Scientist: The target is a GntR-family transcriptional regulator from Micrococcales, and the sequence may cover only one domain of it. Proteins of this family bind DNA through a winged helix-turn-helix domain. The binder is a nanobody, numbered sequentially along the chain shown.

Target sequence: MSTQISVDLEAATAPYEQIRSQIAALINLGELAPGNRLPTVRALATDLGVAAGTVARAYKELEAEGLISSRRRAGTVVSERPGSADT
Starting nanobody: QVQLVESGGGLVQAEGSLRLSCLVSGDDIRYNNMGWYRQAPGKQREFVARIYPGGNTHYADSVRGRFTISKDNSKKTLYLQMGSLQPEDTAVYYCRLYSLYSYWGQGTQVTVSS

Predicted starting complex, target first:
Amino acid sequence: MSTQISVDLEAATAPYEQIRSQIAALINLGELAPGNRLPTVRALATDLGVAAGTVARAYKELEAEGLISSRRRAGTVVSERPGSADT
Amino acid sequence: QVQLVESGGGLVQAEGSLRLSCLVSGDDIRYNNMGWYRQAPGKQREFVARIYPGGNTHYADSVRGRFTISKDNSKKTLYLQMGSLQPEDTAVYYCRLYSLYSYWGQGTQVTVSS
């Protein structure tokens, strides 16, 4: 197994923005479908070698963009897109 | 841990049919894209078919009209029905579950003889 995203701590782009932009790209390309579950903040932070707050910020920004949403029992999932689903 | 196990491969004559299965353990498959890829000897792995959670499908041009992808969420199983098989379809076929982590099966060999 391997993550489809990575963080370069030496890059000029802040780690949270690297995470946000890569997840956004996967969603926009259709690699992650609506309803698909993201890892918990803690699990992804461990796998990427970053602080949990870094992942939490990326998730908060993705939620503000409407790309993901928090569900009580489902955790964090990719959101339904306006006009992309007629269900 | 999520695991994918392909089955149903084998030797079949040209114009024959074969059905591949991919059993997923360790998670639900309802909300994931899933797909089939194949790799012939000496070639790069190539896309074959994808199915989306809503049931929409997409196929490589080389298999369109001959192959059908489907899945059964309750059985956690992805299928590939292959018809009108030709020697060029000979390859190892791999199942993929799309998530932030990419999951792949170990592959099943399909050999089409003339």
């Amino acid at each position: 197994m391997s993550t489809q995203i990575s963080v370069d701590l030496e890059a000029a782009t802040a780690p949270y923005e690297q995470i946000r932009s890569q997840i956004a790209a996967l969603i926009n390309l259709g690699e992650l479908a609506p309803g698909n579950r993201l890892p918990t903040v803690r699990a992804l932070a461990t796998d990427l070698g970053v602080a949990a707050g870094t992942v939490a910020r990326a998730y908060k920004e993705l939620e503000a963009e409407g790309l993901i949403s928090s569900r009580r029992r489902a955790g964090t999932v990719v959101s339904e897109r306006p006009g992309s689903a007629d269900t | 841990q999520v695991q994918l196990v392909e089955s149903g491969g084998g030797l079949v004559q040209a114009e024959g049919s074969l059905r591949l299965s991919c059993l997923v353990s360790g998670d639900d498959i309802r909300y994931n894209n899933m797909g089939w890829y194949r790799q012939a000897p000496g070639k790069q792995r190539e896309f074959v078919a994808r199915i989306y959670p809503g049931g929409n499908t997409h196929y490589a041009d080389s298999v369109r009209g001959r192959f059908t992808i489907s899945k059964d969420n309750s059985k956690k199983t992805l299928y590939l029905q292959m018809g009108s098989l030709q020697p060029e379809d000979t390859a190892v076929y791999y199942c993929r579950l799309y998530s932030l982590y990419s999951y792949w099966g170990q592959g099943t060999q399909v050999t089409v003889s003339s």

Where on the target does it sit?

Colleague: On a patch that joins the target's first five residues to the loop from Glu31 to Pro39, with Ile23, Leu44 and Asp47 contributed by helices. The nanobody's CDR3 covers the greasy part, around target Ile5, Ile23, Pro39 and Leu44, while CDR1 and CDR2 lie along the loop. Nobody has measured binding here: the structures and the effects of every mutation come from a structure prediction model.

Scientist: Start in CDR3, with leucine 100 to glutamate. What happens?

Colleague: It is predicted to weaken binding greatly, so the parent stays. In the parent, Leu100 nestles against target Ile5, Ile23, Pro39 and Leu44, and its backbone hydrogen-bonds with the backbone of target Gln4. With Glu100 the model finds no docked arrangement it trusts. Probably a charged side chain is a poor match for that greasy pocket.

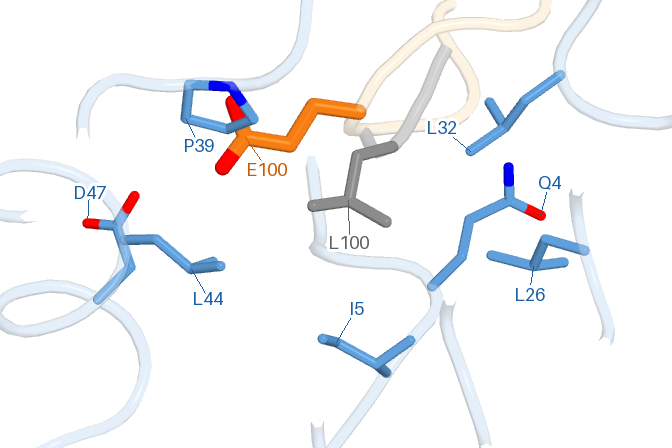
Leucine 100 to glutamate, laid onto the earlier design's pose, with the old side chain in gray, the new one in orange and target residues including Gln4, Ile5, Pro39 and Leu44 in blue. Here and below, any dashes link polar atoms that lie close in one sampled model; only those that persist from model to model count as bonds in the text.

Scientist: Next door, tyrosine 101 to leucine?

Colleague: Binding is predicted to be severely impaired, and the parent is kept. Tyr101 lies against target Thr3, Pro39 and Asp47 and also hydrogen-bonds to Asp47. Leu101 leaves the model without a reliable pose. Leucine is greasy but cannot make a side-chain hydrogen bond, which may be part of the cost.

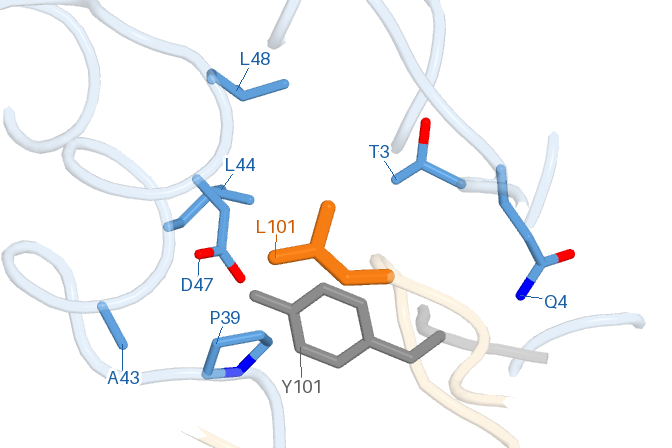
Tyrosine 101 to leucine, with target residues including Thr3, Pro39, Leu44 and Asp47.

Scientist: In CDR2, what about arginine 50 to threonine?

Colleague: This candidate is predicted to weaken binding by a wide margin, so it is dropped. Arg50 forms a salt bridge with target Glu31. Threonine is neutral and cannot replace it, a likely reason that the model no longer places the complex with confidence.

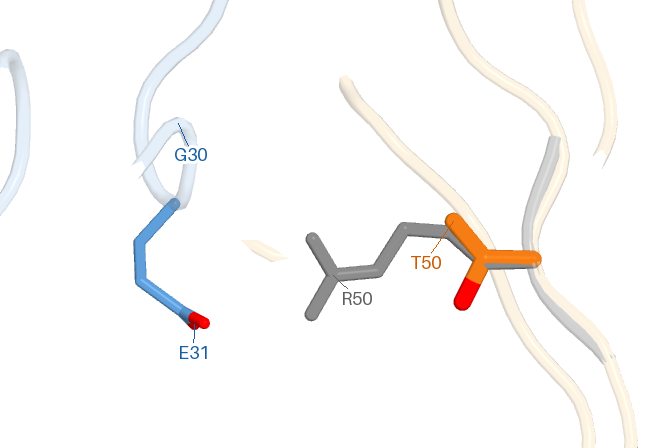
Arginine 50 to threonine, laid onto the earlier design's pose, with target Gly30 and Glu31.

Scientist: And in CDR1, tyrosine 31 to threonine?

Colleague: Again the parent stands, because the mutation is predicted to impair binding heavily. Tyr31 rests on target Gly35. Thr31 is much smaller and has no ring, so it probably covers less of the loop; the model offers no dependable pose for it.

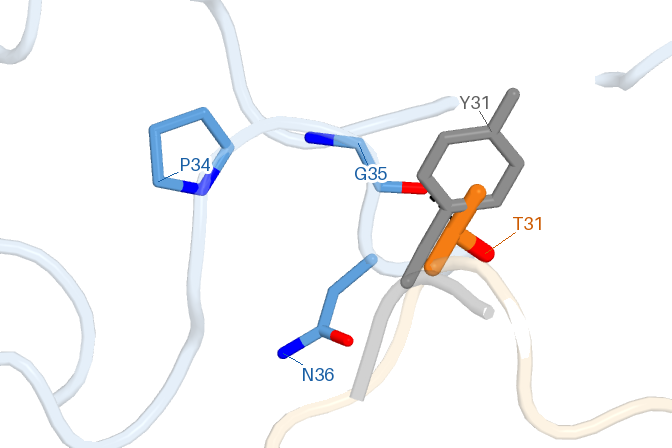
Tyrosine 31 to threonine, with target Pro34, Gly35 and Asn36.

Scientist: Back to position 101, this time tyrosine 101 to isoleucine.

Colleague: A large weakening of binding is predicted, and the parent is unchanged. What is at stake is the same contact with target Thr3, Pro39 and Asp47, including the hydrogen bond to Asp47. Isoleucine, like leucine, has neither ring nor hydroxyl, and the predicted complex is again too uncertain to read.

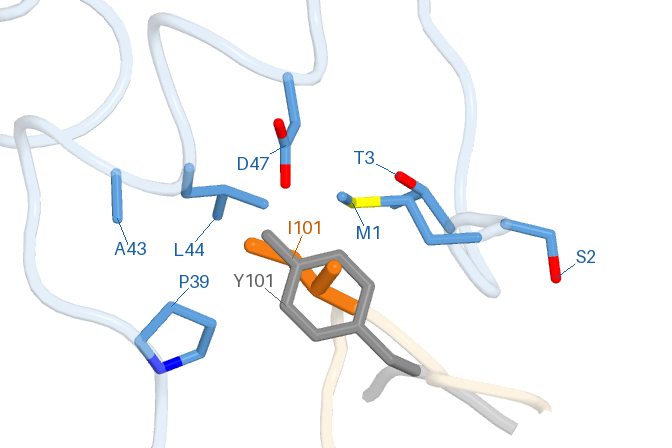
Tyrosine 101 to isoleucine, with target residues including Met1, Thr3, Pro39 and Asp47.

Scientist: At the start of that loop, arginine 96 to valine?

Colleague: It is predicted to impair binding severely, so the parent goes on as it was. Arg96 hydrogen-bonds to target Gln4 and forms a salt bridge with target Glu31. Valine is uncharged and can do neither with its side chain, which plausibly explains why no trustworthy pose emerges.

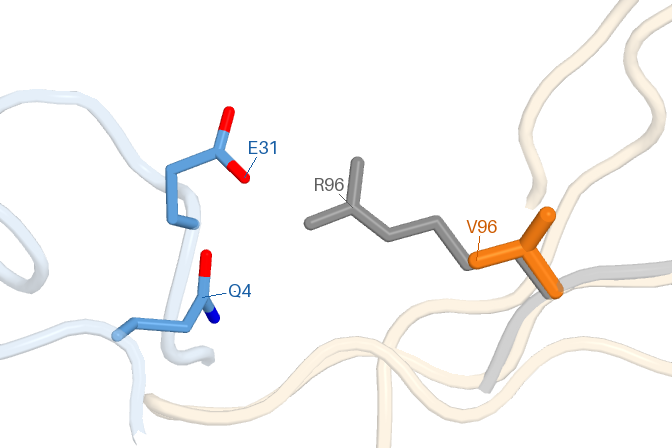
Arginine 96 to valine, laid onto the earlier design's pose, with target Gln4 and Glu31.

Scientist: Tyrosine 101 to histidine keeps an aromatic ring and some polarity. How does it fare?

Colleague: Binding is predicted to weaken greatly here too, and the parent remains. Histidine is smaller than tyrosine and lacks its phenol group. That may be too little to replace Tyr101 beside target Thr3, Pro39 and Asp47, since the model cannot settle the complex.

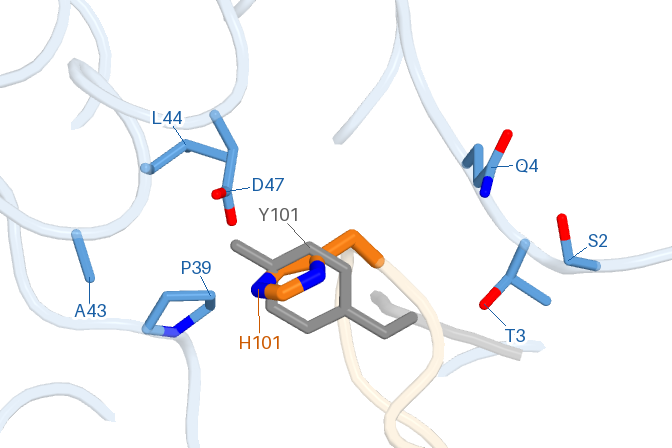
Tyrosine 101 to histidine, with target residues including Thr3, Gln4, Pro39 and Asp47.

Scientist: Tyrosine 103 to tryptophan, then, at the end of the contacting stretch of CDR3?

Colleague: That is predicted to impair binding, though less drastically than the candidates so far, and it is not adopted. Tyr103 touches target Met1. Trp103 makes no lasting contact with the target, so the larger ring system perhaps doesn't fit in the same place.

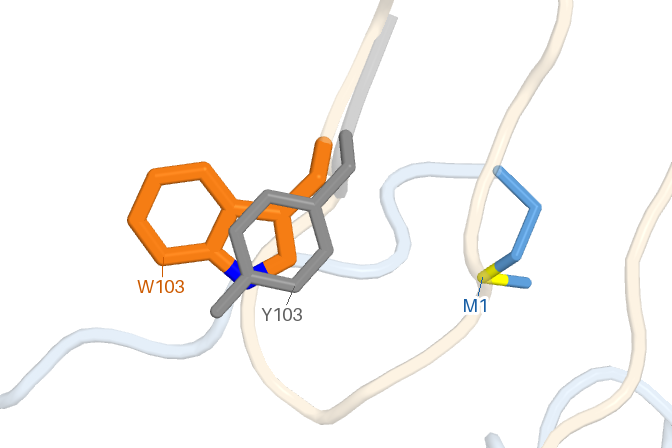
Tyrosine 103 to tryptophan, with target Met1.

Scientist: What if position 100 is polar but uncharged: leucine 100 to asparagine?

Colleague: A large loss of binding is predicted, so the parent holds. Asparagine removes the charge that glutamate brought, but it is still polar where Leu100 meets target Ile5, Ile23, Pro39 and Leu44. That mismatch is the likely problem, and the docked pose is not reliable.

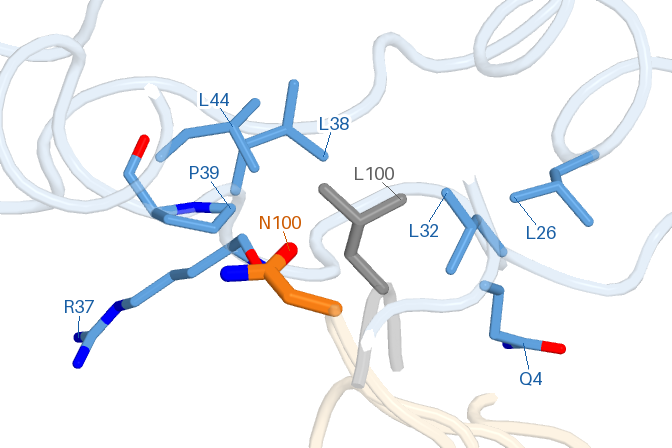
Leucine 100 to asparagine, laid onto the earlier design's pose, with target residues including Gln4, Leu32, Pro39 and Leu44.

Scientist: Now tyrosine 98 to aspartate, also in CDR3.

Colleague: This one is predicted to strengthen binding greatly, and it becomes the new parent. Tyr98 lay against target Glu31, with a backbone hydrogen bond to Asn36; Asp98 has only slight contact with either. The gains are elsewhere. The backbone of Tyr31 now pairs with that of target Arg37, while Ser99 meets Asn36 and its side chain hydrogen-bonds to the backbone of Arg37. Some hydrogen bonds go, including those from Asn32 to Asn36 and from Arg96 to Gln4. Perhaps the smaller side chain lets the loops resettle, but the contacts don't fully explain so large a gain, especially with an acid placed near Glu31.

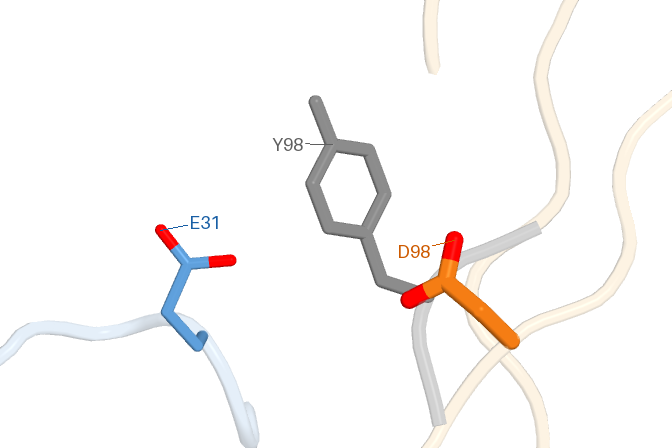
Tyrosine 98 to aspartate, with target Glu31.

Scientist: On that parent, serine 99 to threonine?

Colleague: It is predicted to weaken binding severely, so Ser99 stays. In the new parent, Ser99 touches target Asn36, its side chain hydrogen-bonds to the backbone of Arg37, and its own backbone hydrogen-bonds to Gln4. Threonine keeps the hydroxyl but adds a methyl group, which may be too bulky here. The model gives no pose worth trusting.

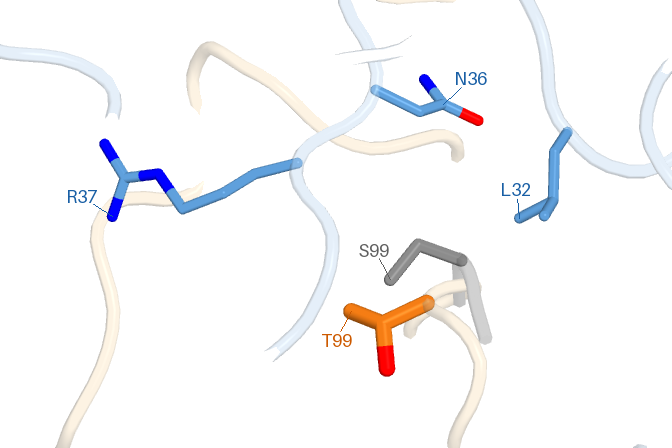
Serine 99 to threonine, with target Leu32, Asn36 and Arg37.

Scientist: Leucine 100 to phenylalanine stays greasy but grows. What then?

Colleague: Binding is predicted to weaken, by less than with the polar replacements, and the parent is retained. Phe100 still reaches target Ile5, Leu32, Pro39 and Leu44, and adds Ile23. Its neighbors pay, however: Asn33 loses its hydrogen bond to the backbone of Glu31, Tyr101 its contact with Leu44, and Ser102 its backbone pairing with Ser2. The bigger ring probably disturbs the loop around it.

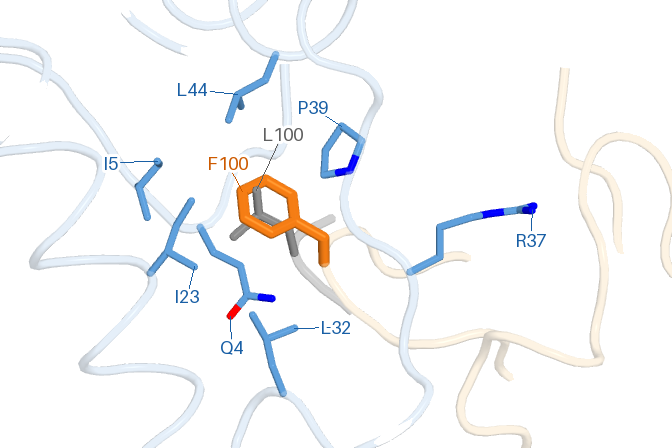
Leucine 100 to phenylalanine, with target residues including Gln4, Ile5, Ile23, Pro39 and Leu44.

Scientist: And leucine 100 to isoleucine, which is the same size?

Colleague: It is also predicted to impair binding, to a moderate degree, so leucine remains. Ile100 keeps the backbone pairing with target Gln4 and the contacts with Leu32 and Pro39, but loses Ile5 and Leu44. Ser99 also loses its hydrogen bond to the backbone of Arg37, and Tyr101 its contact with Leu44. Size and greasiness alone seem not to be enough; the side chain's shape likely matters.

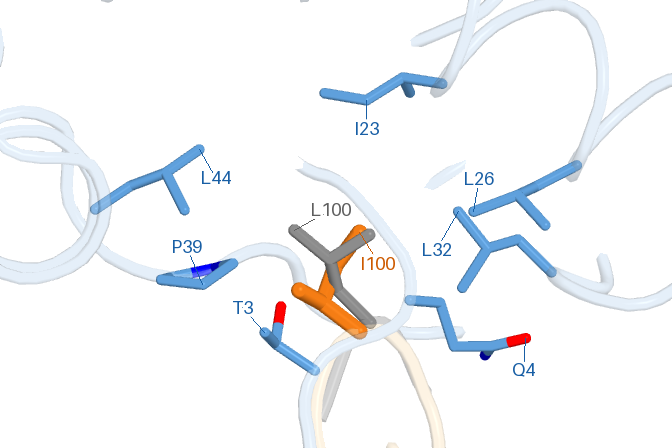
Leucine 100 to isoleucine, with target residues including Gln4, Leu32, Pro39 and Leu44.

Scientist: Does the new parent change the answer for tyrosine 101 to leucine?

Colleague: No: binding is again predicted to be greatly weakened, and the parent is kept. Tyr101 now touches target Met1 and Leu44 as well as Thr3, Pro39 and Asp47, and still hydrogen-bonds to Asp47. Leucine cannot supply that hydrogen bond, and the predicted pose is once more unreliable.

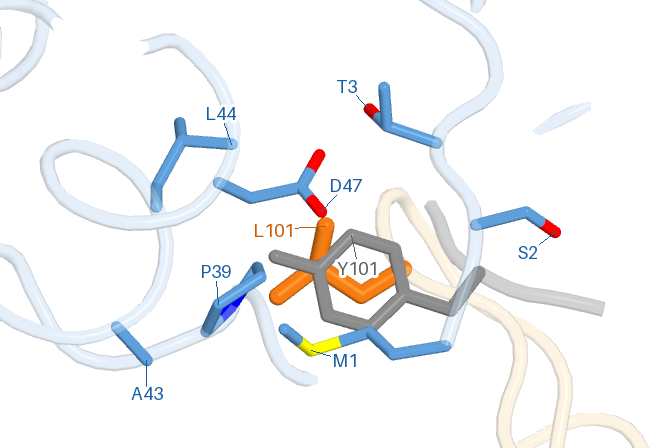
Tyrosine 101 to leucine in the newer parent, with target residues including Met1, Thr3, Pro39, Leu44 and Asp47.

Scientist: Tyrosine 31 to methionine puts a long, greasy side chain in CDR1. Does it serve?

Colleague: It is predicted to impair binding severely, and Tyr31 stays. In this parent, Tyr31 lies against target Arg37 and Ala74, besides its backbone pairing with Arg37. Methionine is greasy but not aromatic, and threonine also failed to replace the ring, so the ring itself may matter. No firm pose is available to show what Met31 would touch.

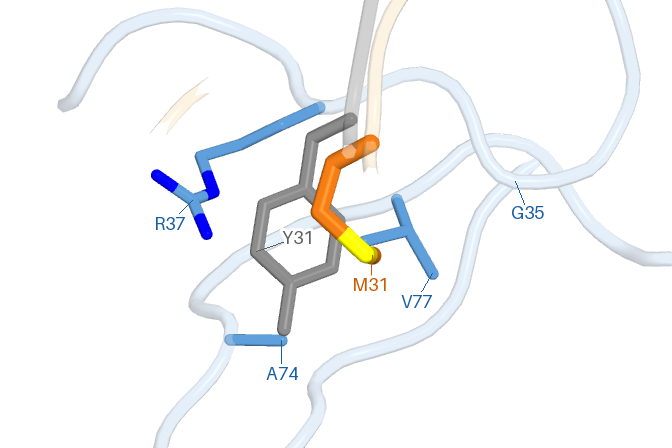
Tyrosine 31 to methionine, with target Gly35, Arg37, Ala74 and Val77.

Scientist: Serine 102 to isoleucine, in CDR3?

Colleague: This is predicted to improve binding, a clear step though smaller than the one from aspartate 98, and it becomes the parent. The backbone pairing with target Ser2 survives, and Ile102 now also rests against Gln4. Tyr101 loses its contact with Leu44. A likely reason for the gain is that isoleucine offers more surface than serine.

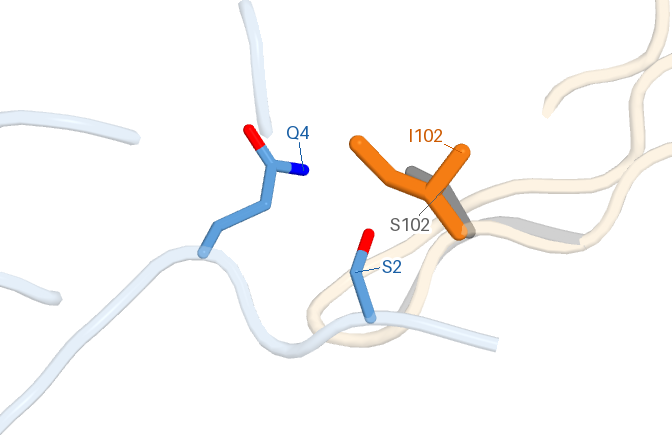
Serine 102 to isoleucine, with target Ser2 and Gln4.

Scientist: So which design finishes as the best?

Colleague: The one carrying both aspartate 98 and isoleucine 102, predicted to bind far more strongly than the start, with a confidently modelled interface.

Final nanobody: QVQLVESGGGLVQAEGSLRLSCLVSGDDIRYNNMGWYRQAPGKQREFVARIYPGGNTHYADSVRGRFTISKDNSKKTLYLQMGSLQPEDTAVYYCRLDSLYIYWGQGTQVTVSS

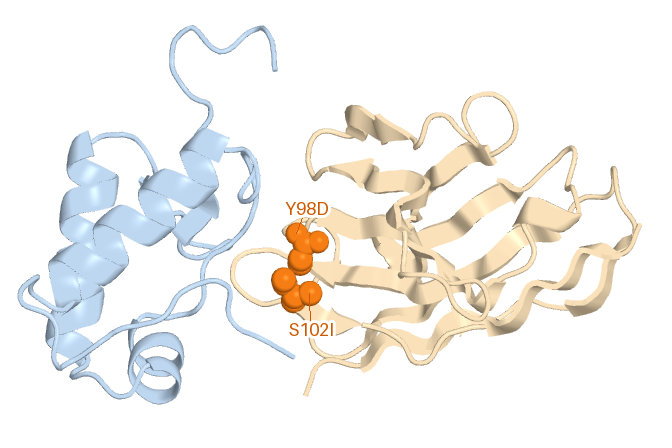
The whole final complex, with the target in pale blue, the binder in pale orange and the side chains that differ from the start as orange spheres.

Scientist: What does this target want from a binder, then?

Colleague: The predictions favor a CDR3 that fills the greasy patch precisely. At binder position 100 they favor leucine: acidic and polar replacements do worst, and phenylalanine and isoleucine also lose. Position 101 favors tyrosine, beside target Pro39 and Asp47; leucine, isoleucine and histidine all fail, though phenylalanine is untested. Tyrosine also suits position 103, near Met1, better than tryptophan does.

Along the target's loop, small serine is favored at 99 and an aromatic tyrosine at 31. Position 102 gains from a greasy side chain over Gln4. Aspartate at 98 helps greatly, for reasons the contacts leave partly open.

Arginines at 50 and 96 suit acidic Glu31, and neutral replacements are best avoided. That advice is less certain for the final design: both were tested only in the starting one, and their salt bridges are not among the final interface's listed contacts.